# Heavy-chain swaps in an antibody against a Brevundimonas protein

The target is the Tetracyclin repressor-like C-terminal domain-containing protein from Brevundimonas.

Target sequence: MRNVSAGVRCGDMIALLNDALSEGAIRRGVEVDQVAFELIAHWASANVAALMDDQKQFRRARLASSRLVQAVRSE

Starting antibody Fv, with heavy-chain and light-chain residues each numbered sequentially: VH: QVQLVQSGAEVKKPGASVKVSCRASGYNLGIYAISWVRQAPGQGLEWMGWITFLFGYTDYSQKLQGRVTMTTDTSTNTVYMELRTLQSDDTAVYYCARGFMEFIGGRTIYEIDVWGQGTTVTVSS VL: DVVMTQSPLSLPVTLGQPASISCRSSQSLQVNDGNNLLNWFQQGPGQSPRRLIYKASNRDSGVPDRFSGSGSGTDFTLKISRVEAEDVGVYYCMQGFQLPLTFGGGTKVEIK

Predicted starting complex, target first:
């Protein structure tokens, strides 16, 4: 099943990550702007892969997003 | 206090669809995922699928593939699960549960920690 | 799919006495860092599940220390050192090692 979410703006992602930081869900010192950019880039790659019916690249993009979230999540 | 609050009980006829909501209270779902798990009367727990909140990536159980759709609404911090073409054996309590995934040793692994209160769906003629 | 098998299915226990629940998986749940992706949940009568133990042996926040988890690989155990009245309910193990997530069949703990 392909991702059905509408477009995600960088500003909205930054706000969401700042909320997560204030809640203690992500580690202090995280470069929020950079993480937002990378997450959106992975999501854009996933959308292109889905349009091309490229399941391997879709899985790679999803994995990259998951790994980035894990890397910034608090222990 | 962190809570997942689900929509109310539903009574449906065979062939109909049901859409259950799950809203987070006390925290933002943004970096988490939501699993849906159901429990038929007197039975155990059956995983239905899962959706990441931020971008809506889904994985559905093979048994339910084609009948289930999960979506998110980031503006209301809510996840929806829709189950179509209902039959009597779909009668169950449907739970949403917060989770997340970790990447360890080259593999993705999964956790579920906080559960919603459950939504009873009854399918009868 | 990873098959999870619990025993016993029913466990009547006298108040104040210990209880022990077994969970076996059809394949190892151990990852390269040594962690075992096995969770335990408690479901009281008429209630939703509540996580007790994650990664085989870590107690969740607010879980009394009379609950402990142990085991590795394919064999896991949940122990209650002294059963209290509020411990009645059904206990489930779950593997988080791979999709689909799968649960044990449950163990009903009741006071005899």
């Amino acid at each position: 099943m392909r991702n059905v979410s509408a477009g995600v703006r960088c500003g909205d992602m930054i706000a969401l990550l700042n909320d997560a930081l204030s809640e203690g869900a992500i580690r202090r010192g995280v470069e929020v702007d950079q993480v937002a950019f990378e997450l959106i880039a992975h999501w854009a790659s996933a959308n292109v892969a889905a349009l091309m019916d490229d399941q391997k690249q879709f899985r790679r993009a999803r994995l990259a997003s998951s790994r980035l979230v894990q890397a910034v999540r608090s222990e | 206090q962190v809570q997942l609050v689900q929509s109310g009980a539903e009574v449906k006829k065979p062939g109909a669809s049901v859409k259950v909501s799950c809203r987070a209270s006390g925290y933002n779902l943004g970096i988490y995922a939501i699993s849906w798990v159901r429990q038929a009367p007197g039975q155990g727990l059956e995983w239905m699928g899962w959706i990441t909140f931020l971008f809506g990536y889904t994985d559905y159980s093979q048994k339910l593939q084609g009948r289930v759709t999960m979506t998110t609404d980031t503006s209301t911090n809510t996840v929806y699960m829709e189950l179509r073409t209902l039959q009597s054996d779909d009668t169950a309590v449907y739970y949403c549960a917060r989770g997340f995934m970790e990447f360890i040793g080259g593999r993705t692994i999964y956790e579920i920690d906080v559960w919603g209160q459950g939504t009873t769906v009854t399918v009868s003629s | 799919d990873v098959v999870m098998t619990q025993s016993p299915l029913s466990l009547p226990v006298t108040l104040g006495q210990p209880a022990s629940i077994s969970c076996r998986s059809s394949q190892s749940l151990q990852v390269n860092d040594g962690n075992n992706l096995l969770n335990w949940f408690q479901q009281g009568p008429g209630q939703s599940p509540r996580r007790l133990i994650y990664k085989a042996s870590n107690r969740d926040s607010g879980v009394p220390d009379r609950f402990s988890g142990s085991g590795s690989g394919t064999d896991f155990t949940l122990k209650i050192s002294r059963v209290e009245a509020e411990d009645v309910g059904v206990y489930y193990c779950m593997q988080g090692f791979q999709l689909p997530l799968t649960f044990g069949g449950g163990t009903k703990v009741e006071i005899k």

All structures and binding outcomes here are computed predictions, not measurements.

## Trial 1: heavy-chain E102Y

The first swap modeled is E102Y, and it appears to impair binding. Heavy-chain Glu102, in the CDR-H3 loop, rests against the target's Gln70. With tyrosine there, the antibody has no reliable placement on the target. A rigid ring may fit this polar spot less easily than a flexible acid does. The starting design remains the parent sequence, the best so far and the base for the next trial.

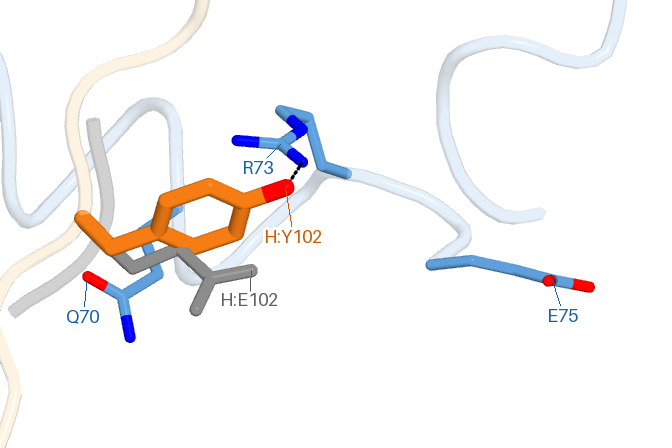
Heavy-chain E102Y, with the old side chain in gray, the new one in orange and target residues Gln70, Arg73 and Glu75 in blue. Throughout, dashed lines are the polar contacts of just the one model drawn; some don't hold up in repeat predictions, and the text doesn't count them.

## Trial 2: heavy-chain T108L

Carrying T108L, the antibody is predicted to bind more weakly than the parent sequence. Heavy-chain Thr108, also in CDR-H3, only grazes the target's Leu63. Leucine could in principle add hydrophobic contact, but the variant's binding geometry is uncertain. So faint an original contact does not explain the loss, and threonine stays.

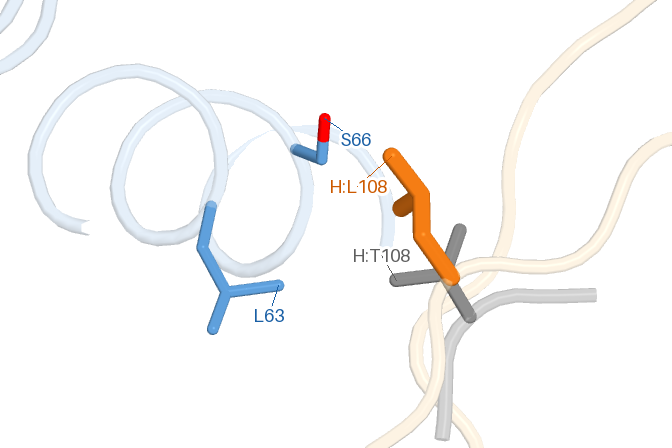
Heavy-chain T108L beside target residues Leu63 and Ser66.

## Trial 3: heavy-chain F55D

Applied to the parent sequence, F55D strongly disfavors predicted binding. Heavy-chain Phe55, in CDR-H2, nestles among the target's Val8, Met13, Leu39 and Trp43, while the aspartate variant finds no convincing fit. Losing the ring and bringing a charge to this greasy patch are probably both costly. The swap is dropped.

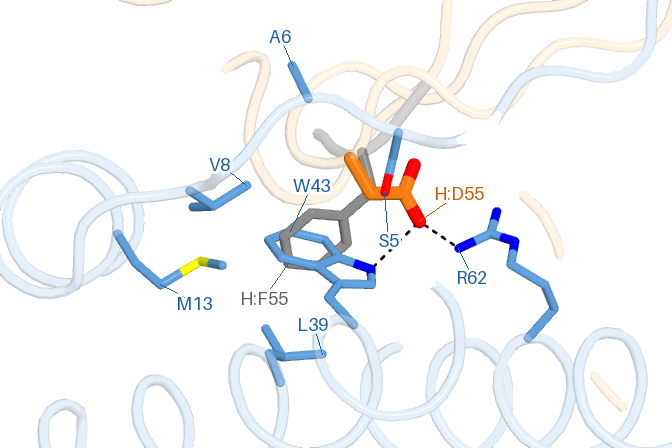
Heavy-chain F55D with target residues including Val8, Met13, Leu39 and Trp43.

## Trial 4: heavy-chain F55W

Against the parent sequence, F55W is expected to lose heavily on binding. Tryptophan keeps the aromatic character of heavy-chain Phe55, yet the packing around the target's Leu39 and Trp43 gives way to an ill-defined complex. The site may have too little room for a double ring, and phenylalanine is retained.

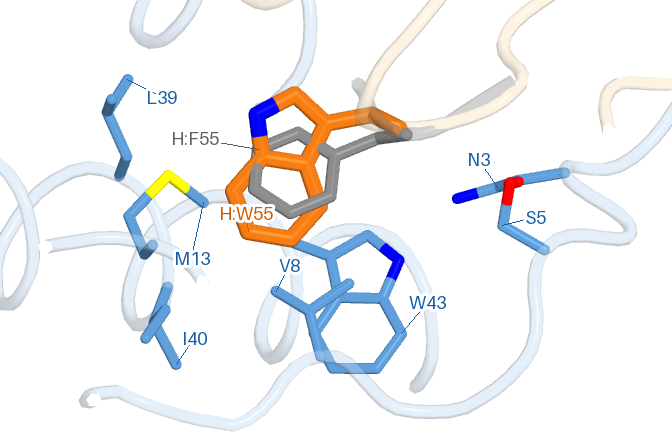
Heavy-chain F55W laid onto the parent's pose, near target residues Val8, Met13, Leu39 and Trp43.

## Trial 5: heavy-chain I31P

In the I31P variant, the computed interaction is greatly weakened. Heavy-chain Ile31, in CDR-H1, leans on the target's Ala25 and Arg73, whereas the proline version cannot be positioned with confidence. Proline reaches less far and restricts the backbone, so it may both remove packing and distort the loop. Isoleucine stays.

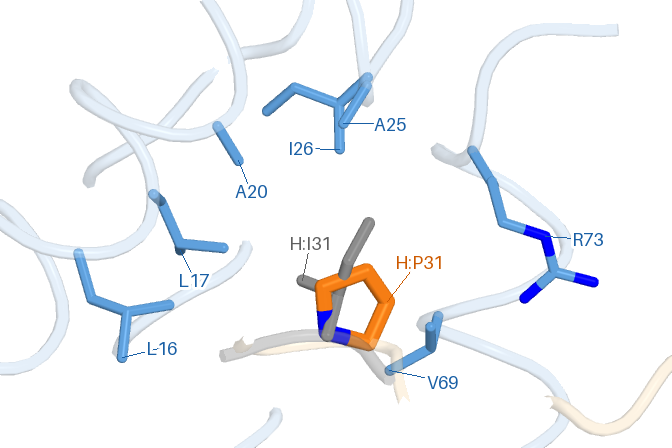
Heavy-chain I31P overlaid on the parent's pose, with target residues Ala25, Ile26, Val69 and Arg73.

## Trial 6: heavy-chain L54Y and Y57H

Modeled together, L54Y and Y57H appear to impair binding severely. In the parent's CDR-H2, Leu54 touches the target's Met13, and Tyr57 lies against the target's Ala46, Phe58 and Arg62. No dependable arrangement emerges for the variant. Tyrosine might crowd the first site and histidine might underfill the second, but their effects cannot be separated. Neither is kept.

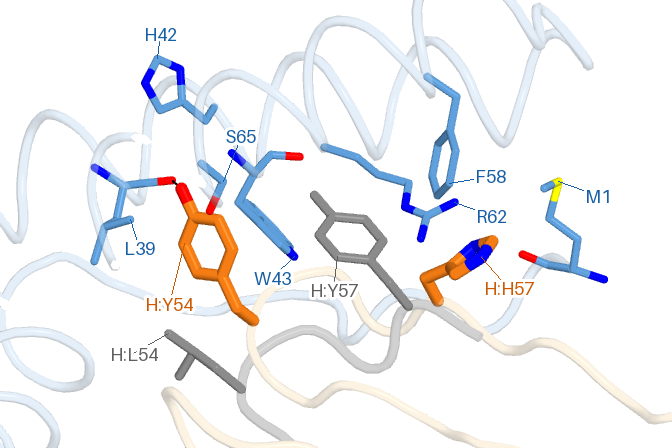
Heavy-chain L54Y and Y57H with target residues including Leu39, Trp43, Phe58 and Arg62.

## Trial 7: heavy-chain F55A

With F55A, the antibody forms a far weaker predicted interaction than the parent sequence does. Alanine removes the ring that meets the target's hydrophobic patch, leaving the complex poorly defined, and the swap is discarded. Since charged, larger and smaller replacements all fare badly, the patch seems to need both the shape and the greasiness of phenylalanine.

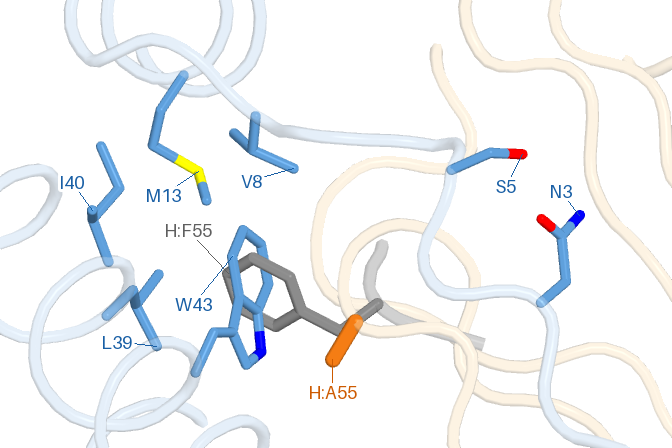
Heavy-chain F55A among target residues Val8, Met13, Leu39, Ile40 and Trp43.

## Trial 8: heavy-chain N28T and M101Q

Introduced into the parent sequence, N28T and M101Q together favor predicted binding. In CDR-H1, heavy-chain Thr28 keeps asparagine's backbone hydrogen bond to the target's Glu23 and adds a side-chain bond to it. In CDR-H3, heavy-chain Gln101 hydrogen-bonds to the target's Ser66, where methionine only packed, and preserves the backbone bond to the target's Arg73. Heavy-chain Ile31 also gains contact with the target's Val69.

Better pairing of polar groups plausibly explains the gain, though neither swap can take the credit alone. Both enter the new parent sequence.

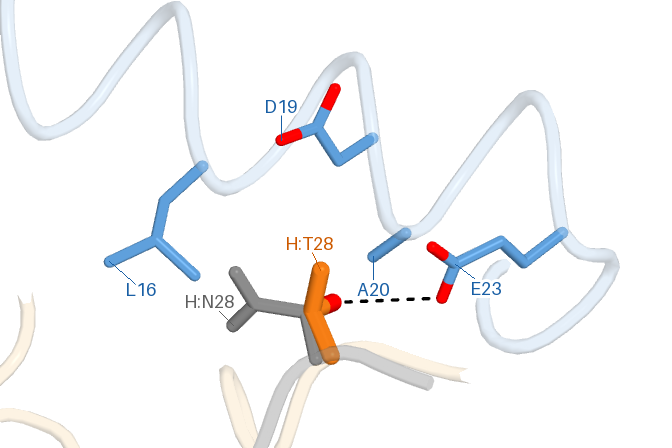
Heavy-chain N28T with target residues Leu16, Asp19, Ala20 and Glu23.

## Trial 9: heavy-chain Y57Q and F103L

Set against the new parent sequence, Y57Q with F103L is predicted to lose on binding by a wide margin. Heavy-chain Tyr57 covers the target's Ala46, Phe58 and Arg62, while heavy-chain Phe103 lies along the target's Leu63 and Arg67 and makes a backbone hydrogen bond to its Gln70. Without these rings, the antibody has no clear docking position. Lost packing is a reasonable guess, but either swap could be responsible, and both are dropped.

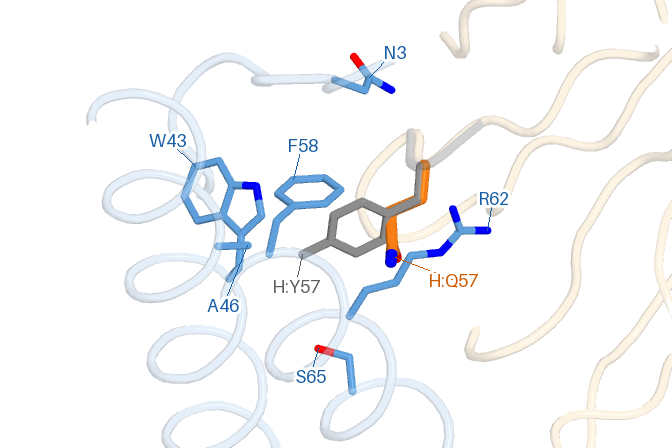
Heavy-chain Y57Q laid onto the parent's pose, near target residues Ala46, Phe58 and Arg62.

## Trial 10: heavy-chain T28W

In the T28W variant, the modeled interaction is much weaker. Heavy-chain Thr28 hydrogen-bonds to Glu23 on a target helix, and with tryptophan no trustworthy complex forms. The large ring lacks threonine's hydroxyl and may be too bulky to sit so close to the helix. Threonine remains.

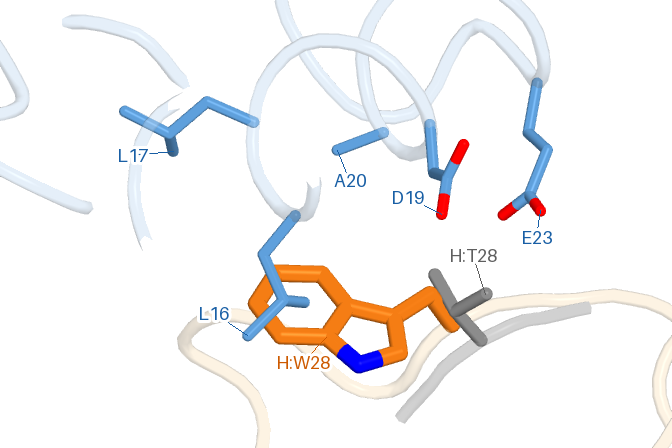
Heavy-chain T28W overlaid on the parent's pose, beside target residues Asp19, Ala20 and Glu23.

## Trial 11: heavy-chain F100Y

What is modeled here is F100Y, and it appears to leave binding about the same. Either ring at this CDR-H3 position rests against the target's Arg73. The shared aromatic face probably does the work, with the added hydroxyl contributing little. The parent sequence keeps phenylalanine.

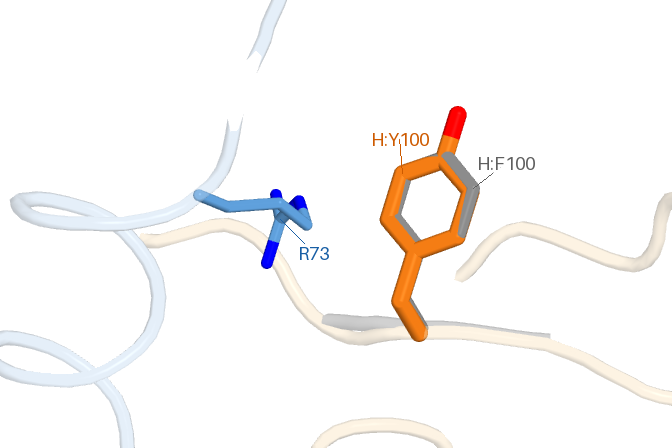
Heavy-chain F100Y next to target residue Arg73.

## Trial 12: heavy-chain T28I

Carrying T28I, the antibody has a weaker computed interaction than the parent sequence. Both the backbone and side-chain hydrogen bonds to the target's Glu23 disappear, and isoleucine makes no lasting contact of its own. Heavy-chain Gln101 gains packing against the target's Ser66, evidently too little to compensate. Isoleucine is branched like threonine but larger and nonpolar, which suggests that this position suits a small polar residue. The swap is not kept.

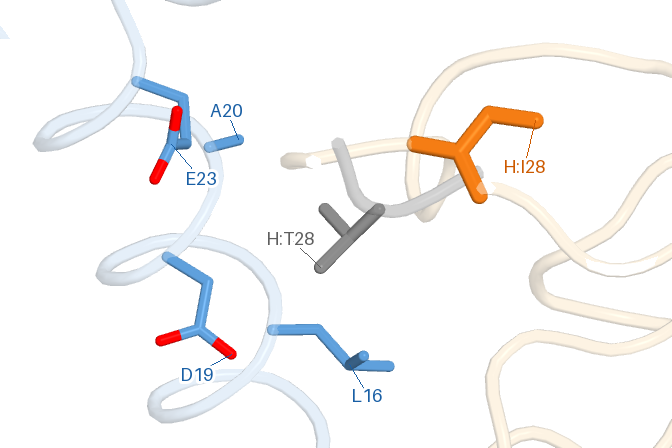
Heavy-chain T28I with target residues Leu16, Asp19, Ala20 and Glu23.

## Trial 13: heavy-chain Q101D

Applied to the parent sequence, Q101D strongly favors predicted binding. Like glutamine, heavy-chain Asp101 hydrogen-bonds to the target's Ser66 and keeps the backbone bond to its Arg73. The differences lie elsewhere: heavy-chain Thr28, Ile31 and Glu102 pick up packing against the target's Ala20, Ile26 and Gln70 respectively, while Thr28 gives up its side-chain bond to the target's Glu23.

The contacts of the aspartate itself do not explain so large a gain. Its shorter side chain may let the antibody settle closer, and its negative charge may suit the target's nearby Arg62 and Arg73. This variant becomes the parent sequence.

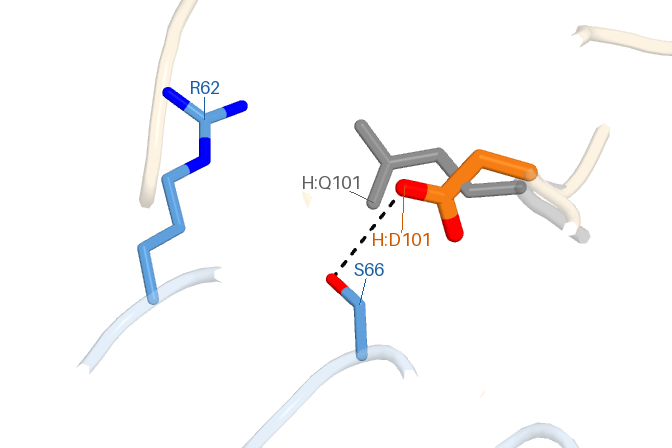
Heavy-chain Q101D with target residues Arg62 and Ser66.

## Trial 14: heavy-chain E102P

Against the updated parent sequence, E102P is expected to lose badly on binding. Heavy-chain Glu102 sits against the target's Gln70, and the proline variant has no well-defined binding mode. Both neighbors in the loop make backbone hydrogen bonds to the target, which proline could pull out of line. Tyrosine also fares poorly here, so glutamate's charge or flexibility may matter as well. Glutamate stays.

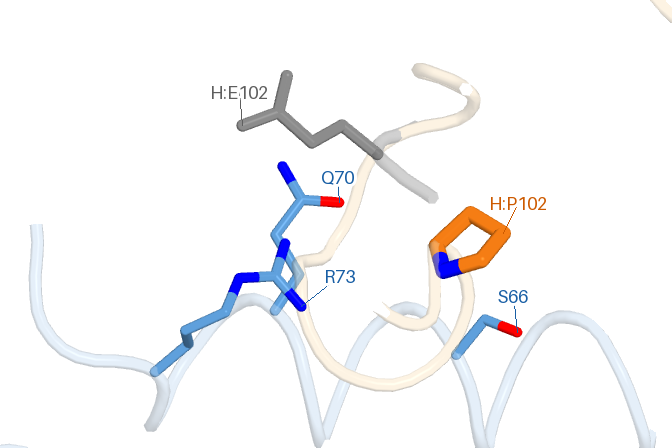
Heavy-chain E102P laid onto the parent's pose, with target residues Ser66, Gln70 and Arg73.

## Trial 15: heavy-chain F103D

In the F103D variant, the predicted interaction is strengthened. Heavy-chain Asp103 loses phenylalanine's contact with the target's Leu63 but still lies against its Arg67, now forming a salt bridge with it. The backbone bond to the target's Gln70 survives. The charge pair apparently outweighs the lost packing, and the swap is kept. The same exchange is very costly at heavy-chain position 55, probably because the ring there faces hydrophobic side chains.

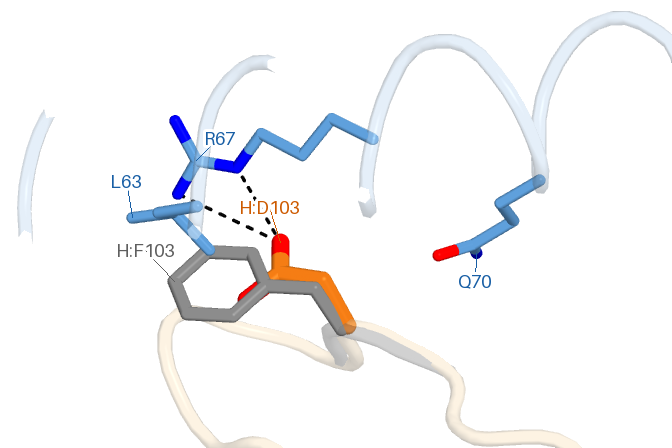
Heavy-chain F103D with target residues Leu63, Arg67 and Gln70.

## The design with N28T, M101D and F103D

The best design overall carries heavy-chain N28T, M101D (reached through glutamine) and F103D, with the light-chain sequence unchanged. It is predicted to bind far better than the starting design, and its interface is modeled with confidence.

Final sequence: VH: QVQLVQSGAEVKKPGASVKVSCRASGYTLGIYAISWVRQAPGQGLEWMGWITFLFGYTDYSQKLQGRVTMTTDTSTNTVYMELRTLQSDDTAVYYCARGFDEDIGGRTIYEIDVWGQGTTVTVSS VL: DVVMTQSPLSLPVTLGQPASISCRSSQSLQVNDGNNLLNWFQQGPGQSPRRLIYKASNRDSGVPDRFSGSGSGTDFTLKISRVEAEDVGVYYCMQGFQLPLTFGGGTKVEIK

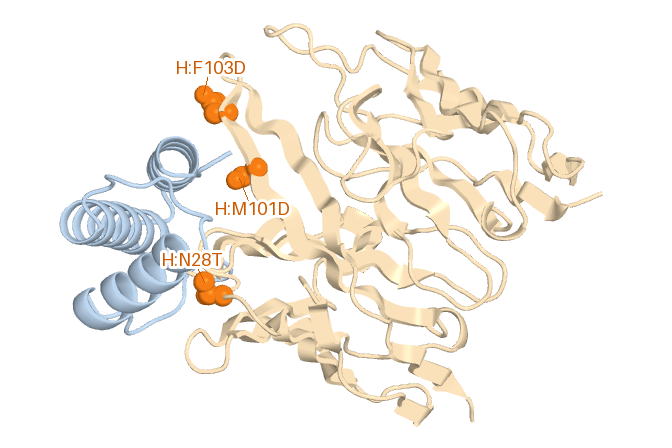
The whole final complex, with the target in pale blue, the antibody in pale orange and side chains that differ from the start as orange spheres.

## What this target wants from a binder

The predictions favor a hydrophobic anchor in heavy-chain CDR-H2. There, Phe55 fits against the target's Val8, Met13, Leu39, Ile40 and Trp43, and outperforms every replacement tried. Heavy-chain Leu54 and Tyr57 also look worth keeping, although each is changed only alongside another swap. Nearby, heavy-chain Thr58 and Asp59, both untested, hold the target's Arg62 through a backbone hydrogen bond and a salt bridge.

In CDR-H3, the predictions favor acidic side chains. Heavy-chain Asp101, Glu102 and Asp103 face the target's polar, positively charged stretch of Ser66, Arg67, Gln70 and Arg73, while heavy-chain position 100 accepts phenylalanine or tyrosine. In CDR-H1, they favor a small polar residue at position 28, beside the target's Glu23, and isoleucine over proline at position 31.

The heavy-chain changes to avoid, by these predictions, are proline at 31 or 102, tyrosine at 102, leucine at 108, bulky hydrophobic residues at 28, and a charged, much smaller or larger side chain at 55.